The starting design is a 72-residue helical minibinder, modelled with its second and third helices lying across an AMP-binding protein from Mycobacterium montefiorense. Every structure and binding effect described here is a computed prediction, and none has been measured.

Target, possibly a single domain of the protein: RELDEASNRLAQLLVGRGVGAGQCVALVMPRSIEAITAIVGILKSGAAYVPIAPAVPDTRLEFVLTDAAPVAAITTTGLAERLTGLAGRDLWVIDVEDPAITTQPTT

Starting binder: MTYEELLELADKYKEEAENAKNLEEFASAFLGENYYDLLAISEFEEDFDSKKFAEKTKKKNPKRILEFLKRQ

The binder's second helix covers the target's Arg31, a nonpolar patch around Ile36, and the stretch from Tyr49 to Pro54, then reaches Arg60. Its third helix meets the target's Leu43, Asp67 and Ala68. In each step, the substituted residues belong to the binder and the partners they touch belong to the target. Each variant is compared with the current lead, the best design so far.

Problem. In the second helix, put asparagine in place of Ser28, which hydrogen-bonds to target Arg31, and valine in place of Asn34, which touches Tyr49 and Pro51. In the third, put histidine in place of Asn61, bonded to Tyr49, and phenylalanine in place of Pro62, against Leu43. Should this variant be prioritized?

Solution. Yes, predicted binding rises, and all four substitutions enter the current lead. Val34 keeps the Pro51 contact, His61 both bonds to and rests against Tyr49, and Phe62 stays on Leu43, while Asn28 only grazes Arg31. More nonpolar surface may be buried, but no single substitution can be credited.

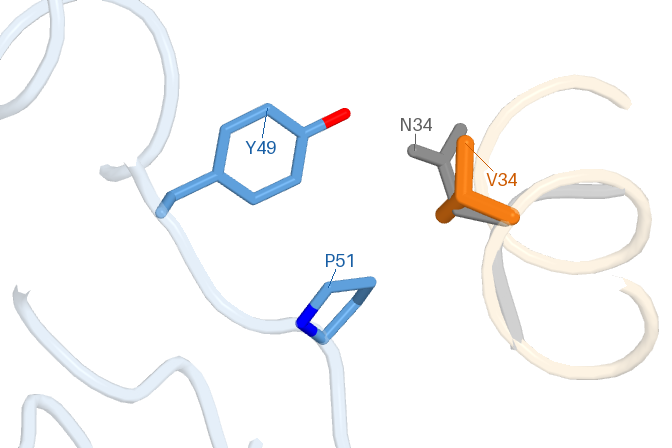
Valine in place of Asn34 beside target Tyr49 and Pro51, with the old side chain gray, the new one orange and target residues blue. The close-ups each come from a single predicted structure, whose polar contacts are dashed; the description keeps to bonds found in a majority of the models.

Problem. Along the third helix, try glutamine in place of Glu55 and methionine in place of Lys58, both against target Ala48, with the lysine also bonded to Gly46's backbone. Add valine in place of Ile65, on Ile39 and Val40, and phenylalanine in place of Leu69, on Leu3. Would you regret ordering this?

Solution. Probably, as predicted binding gets much worse. Met58 reaches target Leu43 and Phe69 reaches Arg1, but Gln55 and Val65 scarcely meet the target. Losing the backbone hydrogen bond and loosening the nonpolar fit may outweigh those gains.

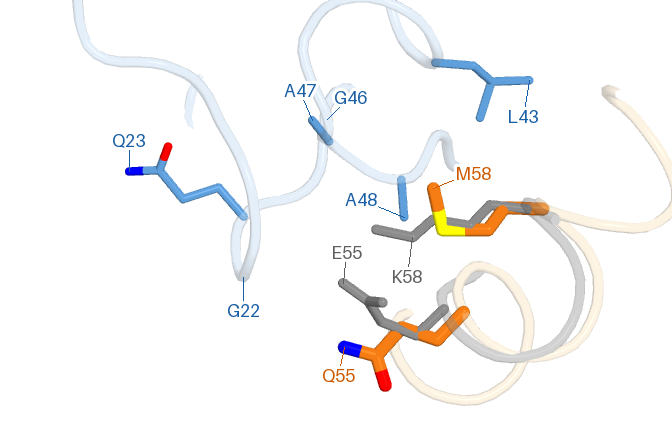
Methionine in place of Lys58 and glutamine in place of Glu55, near target Leu43, Gly46 and Ala48.

Problem. In the second helix, take leucine in place of Ala27 and methionine in place of Phe30, both on the target's Ile36 patch. Add aspartate in place of Tyr35, which spans Arg31 and Pro51 through Pro54, and aspartate in place of Ser42, beside Arg60. Is this better, worse or a tie?

Solution. Far worse in the prediction, which finds no reliable binding arrangement. There are no new contacts to interpret, though crowding at position 27 and a charge replacing the broad tyrosine ring are plausible causes.

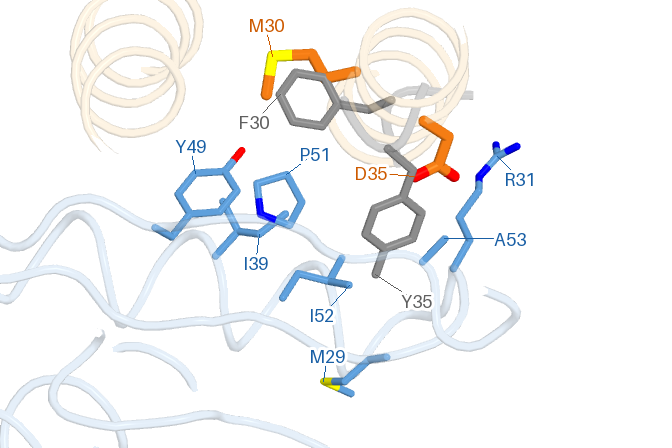
Aspartate in place of Tyr35 and methionine in place of Phe30, with target Arg31, Ile39 and Pro51.

Problem. Use valine in place of Phe30, on target Ile36 and Ile39, and tryptophan in place of Glu43, which forms a salt bridge with Arg60. Add histidine in place of Phe48, a loop residue on Phe63 and Asp67, and aspartate in place of Phe62, on Leu43. Does this deserve priority?

Solution. No, modelled binding falls sharply. Val30 loses target Ile39, His48 keeps only Phe63, and Asp62 hardly reaches Leu43. Trp43 touches Arg60 but cannot pair with its charge. Replacing three phenylalanines probably strips away useful nonpolar cover.

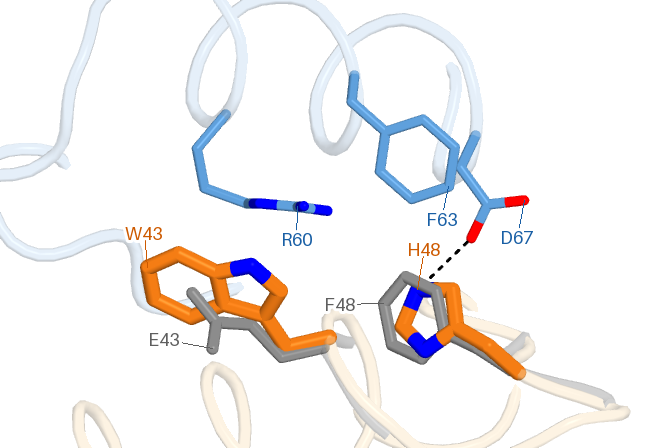
Histidine in place of Phe48 and tryptophan in place of Glu43, near target Arg60, Phe63 and Asp67.

Problem. Consider leucine in place of Val34, on target Pro51, tryptophan in place of Glu43, paired with Arg60, and phenylalanine in place of Lys58, on Gly46 and Ala48. Is this an order you would regret?

Solution. Probably, since computed binding worsens. Leu34 adds contact with target Tyr49, Trp43 lies against Arg60, and Phe58 shifts to Leu43. The extra bulk apparently fails to repay a lost salt bridge and backbone hydrogen bond.

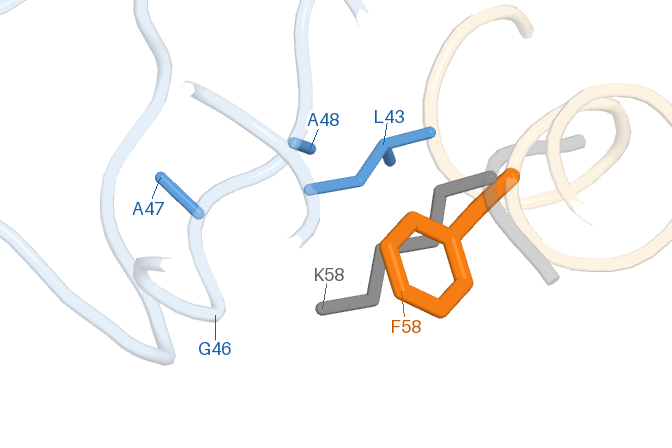
Phenylalanine in place of Lys58, near target Leu43, Gly46 and Ala48.

Problem. The second helix receives tyrosine in place of Phe26 and isoleucine in place of Phe30, both on target Ile36, and arginine in place of Leu38, on Pro51 and Ile52. Which tag fits: better, worse or tie?

Solution. Worse, by a wide predicted margin. Tyr26 retains target Ile36, but Ile30 only brushes it, and Arg38 leaves its predecessor's partners for Val64. Binder Leu31 also loses Ala35 and Ile36, suggesting that the helix sits less snugly.

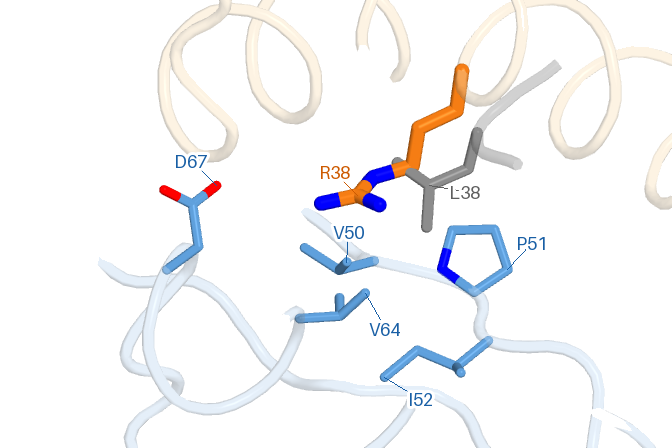
Arginine in place of Leu38, near target Pro51, Ile52 and Val64.

Problem. Try tyrosine in place of Phe30, on target Ile36 and Ile39, and asparagine in place of Glu43, paired with Arg60. Add valine in place of Phe48, on Phe63 and Asp67, and phenylalanine in place of His61, bonded to Tyr49. Should this be made first?

Solution. No, expected binding falls. Tyr30 leaves the isoleucines to bond with target Tyr49, while Phe61 spreads over them, Val40, Leu43 and Tyr49. Asn43 hydrogen-bonds to Arg60, and Val48 keeps Phe63. The wider contact may not compensate for losing the salt bridge and the original ring placement.

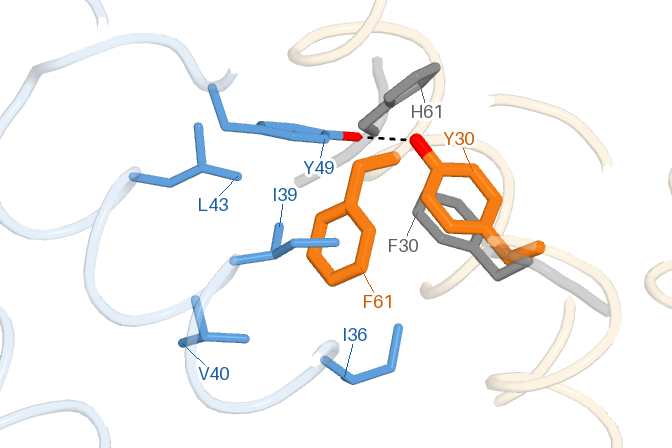
Phenylalanine in place of His61 and tyrosine in place of Phe30, among target Ile36, Ile39, Leu43 and Tyr49.

Problem. Put glutamate in place of Asn28, which grazes target Arg31, and serine in place of Val34, on Pro51. Add isoleucine in place of Tyr35, spanning Arg31 and Pro51 through Pro54, and tyrosine in place of His61, bonded to Tyr49. Would ordering this bring regret?

Solution. Probably, because predicted binding declines. Glu28 gains a salt bridge to target Arg31, and Ser34 bonds to Tyr49, which Tyr61 now merely touches. Ile35 gives up Ile52, Pro54 and a hydrogen bond to Met29's backbone. The new polar links seem insufficient to offset the losses.

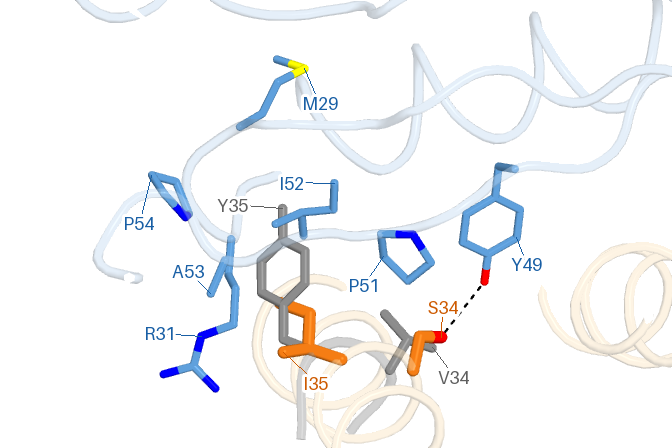
Isoleucine in place of Tyr35 and serine in place of Val34, near target Arg31, Tyr49 and Pro51.

Problem. Take isoleucine in place of Leu31, on target Arg31, Ala35, Ile36 and Ile39. Add serine in place of Asp49, a loop residue near Asp67, and isoleucine in place of Ser50, which starts the third helix and bonds to Asp67 and Ala68. Better, worse or tie?

Solution. Better in the model, so all three substitutions join the current lead. Ile31 keeps the same partners, and Ser49 removes a negative charge beside target Asp67. Ile50 nestles against target Val50, Val64, Asp67 and Ala68, retaining its backbone bond to Asp67. Reduced repulsion and fuller packing could both contribute.

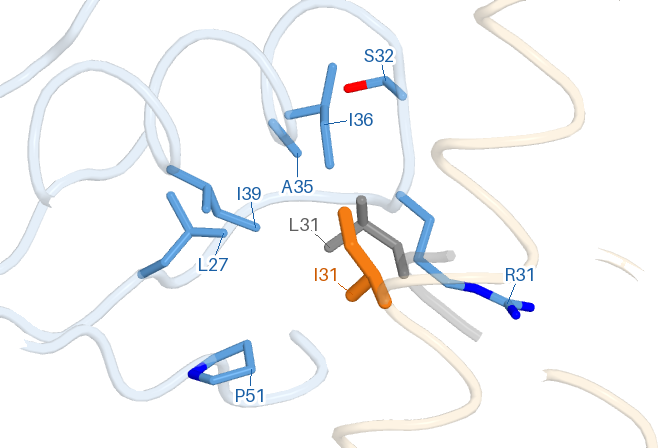
Isoleucine in place of Leu31, against target Arg31, Ala35, Ile36 and Ile39.

Problem. Use isoleucine in place of Leu23, on target Ile33 and Ile36, threonine in place of Tyr35, on Arg31 and Pro51 through Ala53, and asparagine in place of Phe62, on Leu43. Should this get priority?

Solution. No, predicted binding drops steeply. Ile23 adds target Leu3 and Asn62 still meets Leu43, but Thr35 retains only Ala53. Small polar side chains probably cover these surfaces less well than aromatic rings.

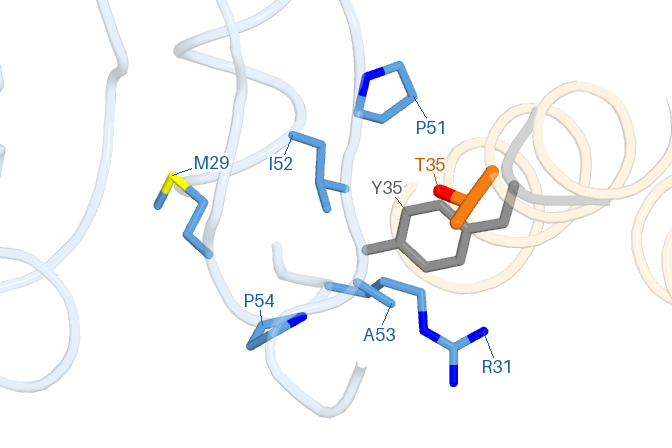
Threonine in place of Tyr35, near target Arg31, Pro51, Ile52 and Ala53.

Problem. Try valine in place of Leu38, on target Pro51, and leucine in place of Ile50, on Val50, Val64, Asp67 and Ala68. Add glutamate in place of Lys51, which bonds to Gly22's backbone and touches Cys24. Is regret likely?

Solution. Yes, computed binding is much weaker. Val38 keeps target Pro51, but Leu50 loses Val50 and Ala68, and Glu51 barely reaches Gly22. Leucine's different branching may fit poorly, and glutamate cannot donate lysine's hydrogen bond.

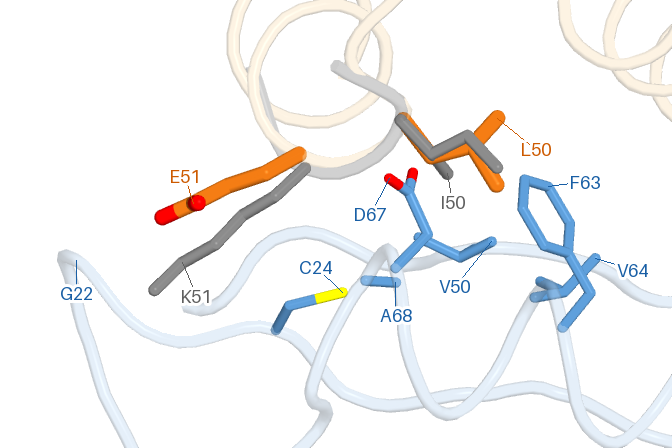
Leucine in place of Ile50 and glutamate in place of Lys51, near target Gly22, Cys24, Val50 and Val64.

Problem. Consider histidine in place of Glu24, on target Ile33, valine in place of Ile50, beside Val50 and Val64, and leucine in place of Phe62, on Leu43. Would you tag it better, worse or tie?

Solution. Worse, according to the prediction. His24 largely leaves target Ile33, the shorter valine no longer reaches Val64, and Leu62 stays on Leu43. Even conservative trimming may leave these surfaces underfilled.

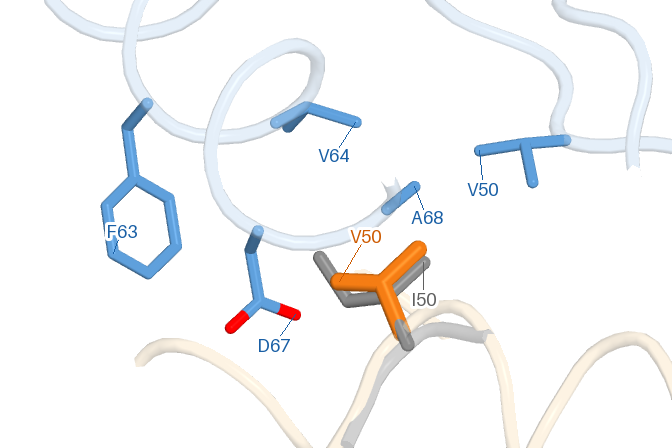
Valine in place of Ile50, near target Val50, Val64, Asp67 and Ala68.

Problem. Put lysine in place of Ile31, on the target's Ile36 patch, lysine in place of Leu39, which grazes Arg60, and lysine in place of Ile50, beside Val50 and Val64. Is this worth prioritizing?

Solution. No, predicted binding falls greatly, and the binder has no dependable placement. Burying charges against nonpolar surfaces is probably costly, and target Arg31 and Arg60 could add repulsion.

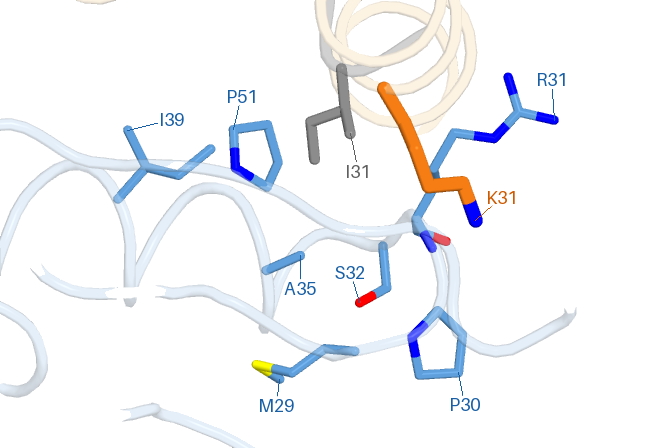
Lysine in place of Ile31, laid onto the earlier design's pose near target Arg31, Ala35 and Ile39.

Problem. Take glycine in place of Ala27, on target Ser32 and Ile36, arginine in place of Leu38, on Pro51, and histidine in place of Phe48, on Phe63. Would you be sorry to have ordered it?

Solution. Probably, as modelled binding worsens greatly. Gly27 only skims the target, His48 has no stable partner, and Arg38 remains on Pro51. Lost nonpolar packing is a likely cause, and glycine may also loosen the helix.

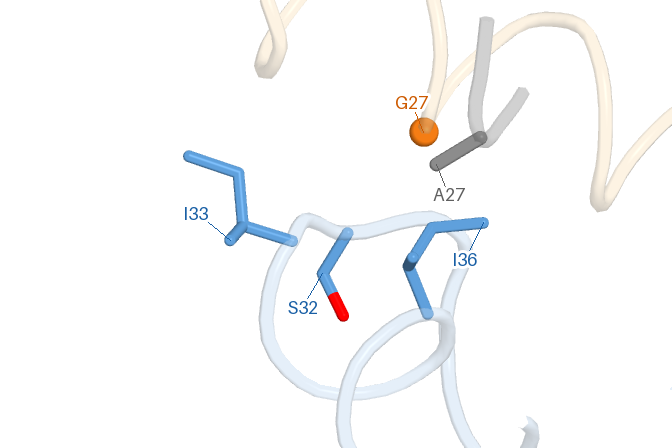
Glycine in place of Ala27, near target Ser32, Ile33 and Ile36.

Problem. Use lysine in place of Leu23 and tryptophan in place of Phe26, both on target Ile36. Add glycine in place of Ser42, which bonds to Arg60 and touches Phe63, and glycine in place of Ala54, which grazes Ala48 through Val50. Is the result better, worse or tied?

Solution. Far worse, as computed. Lys23 keeps only target Ile33, Trp26 stays on Ile36, Gly42 loses its partners, and Gly54 remains marginal. A charge by the nonpolar patch and glycines within two helices could each hurt.

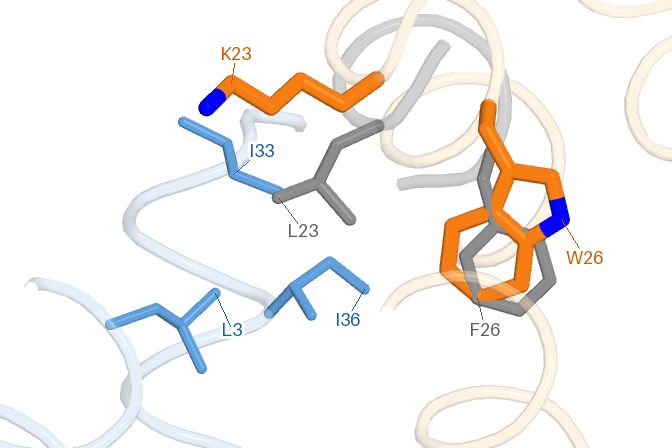
Lysine in place of Leu23 and tryptophan in place of Phe26, near target Leu3, Ile33 and Ile36.

Problem. Try leucine in place of Gly32, which grazes target Arg31, glutamine in place of His61, bonded to Tyr49, and phenylalanine in place of Leu69, on Leu3. Should this move up the list?

Solution. No, expected binding falls a long way. Leu32 meets target Arg31 and Phe69 keeps Leu3, but Gln61 nearly loses Tyr49. Binder Asn28 and Tyr35 also lose contacts with Arg31, so the added leucine may disturb its neighbours.

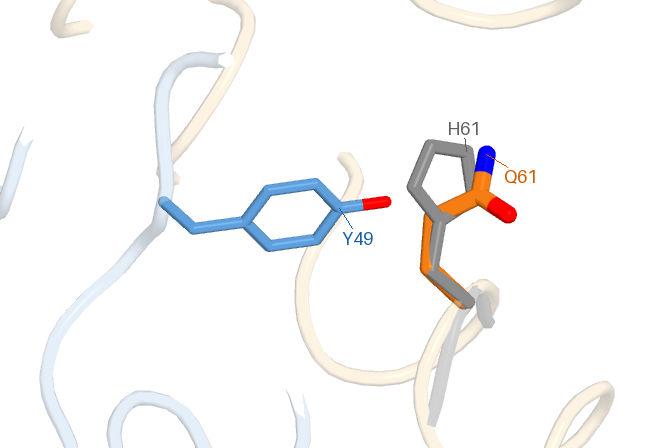
Glutamine in place of His61, beside target Tyr49.

The best design overall carries the substitutions from the first and ninth steps. It is predicted to bind far better than the start, with a confidently modelled interface.

Final binder: MTYEELLELADKYKEEAENAKNLEEFANAFIGEVYYDLLAISEFEEDFSIKKFAEKTKKKHFKRILEFLKRQ

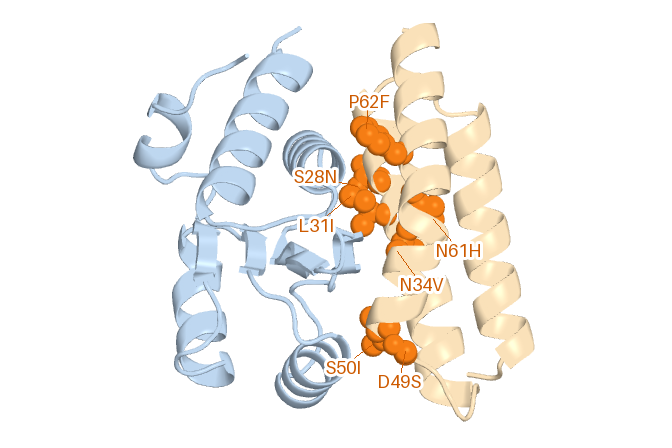
The final complex, with the target pale blue, the binder pale orange and side chains that differ from the start as orange spheres.

Because substitutions always came in groups, the preferences at individual positions are inferences. The predictions favor a closely fitted nonpolar second helix, with the binder's Leu23, Phe26, Ala27, Phe30 and Ile31 around target Ile36. They favor Val34, Leu38 and the broad ring of Tyr35 over target Pro51, and Phe48 against target Phe63. In the third helix, they favor isoleucine at 50 against target Val50 and Val64, phenylalanine at 62 on Leu43, and isoleucine at 65 on Ile36 and Val40.

The favored polar groups have specific partners: the binder's Lys51 and Lys58 bond to the target backbone at Gly22 and Gly46, His61 to Tyr49, and Ser42 to Arg60. A neutral residue at 49 appears to suit the neighbourhood of target Asp67. The predictions argue against placing charges on the nonpolar patches, shrinking the aromatic contacts, adding glycines to the helices, or trading these hydrogen bonds for bulk.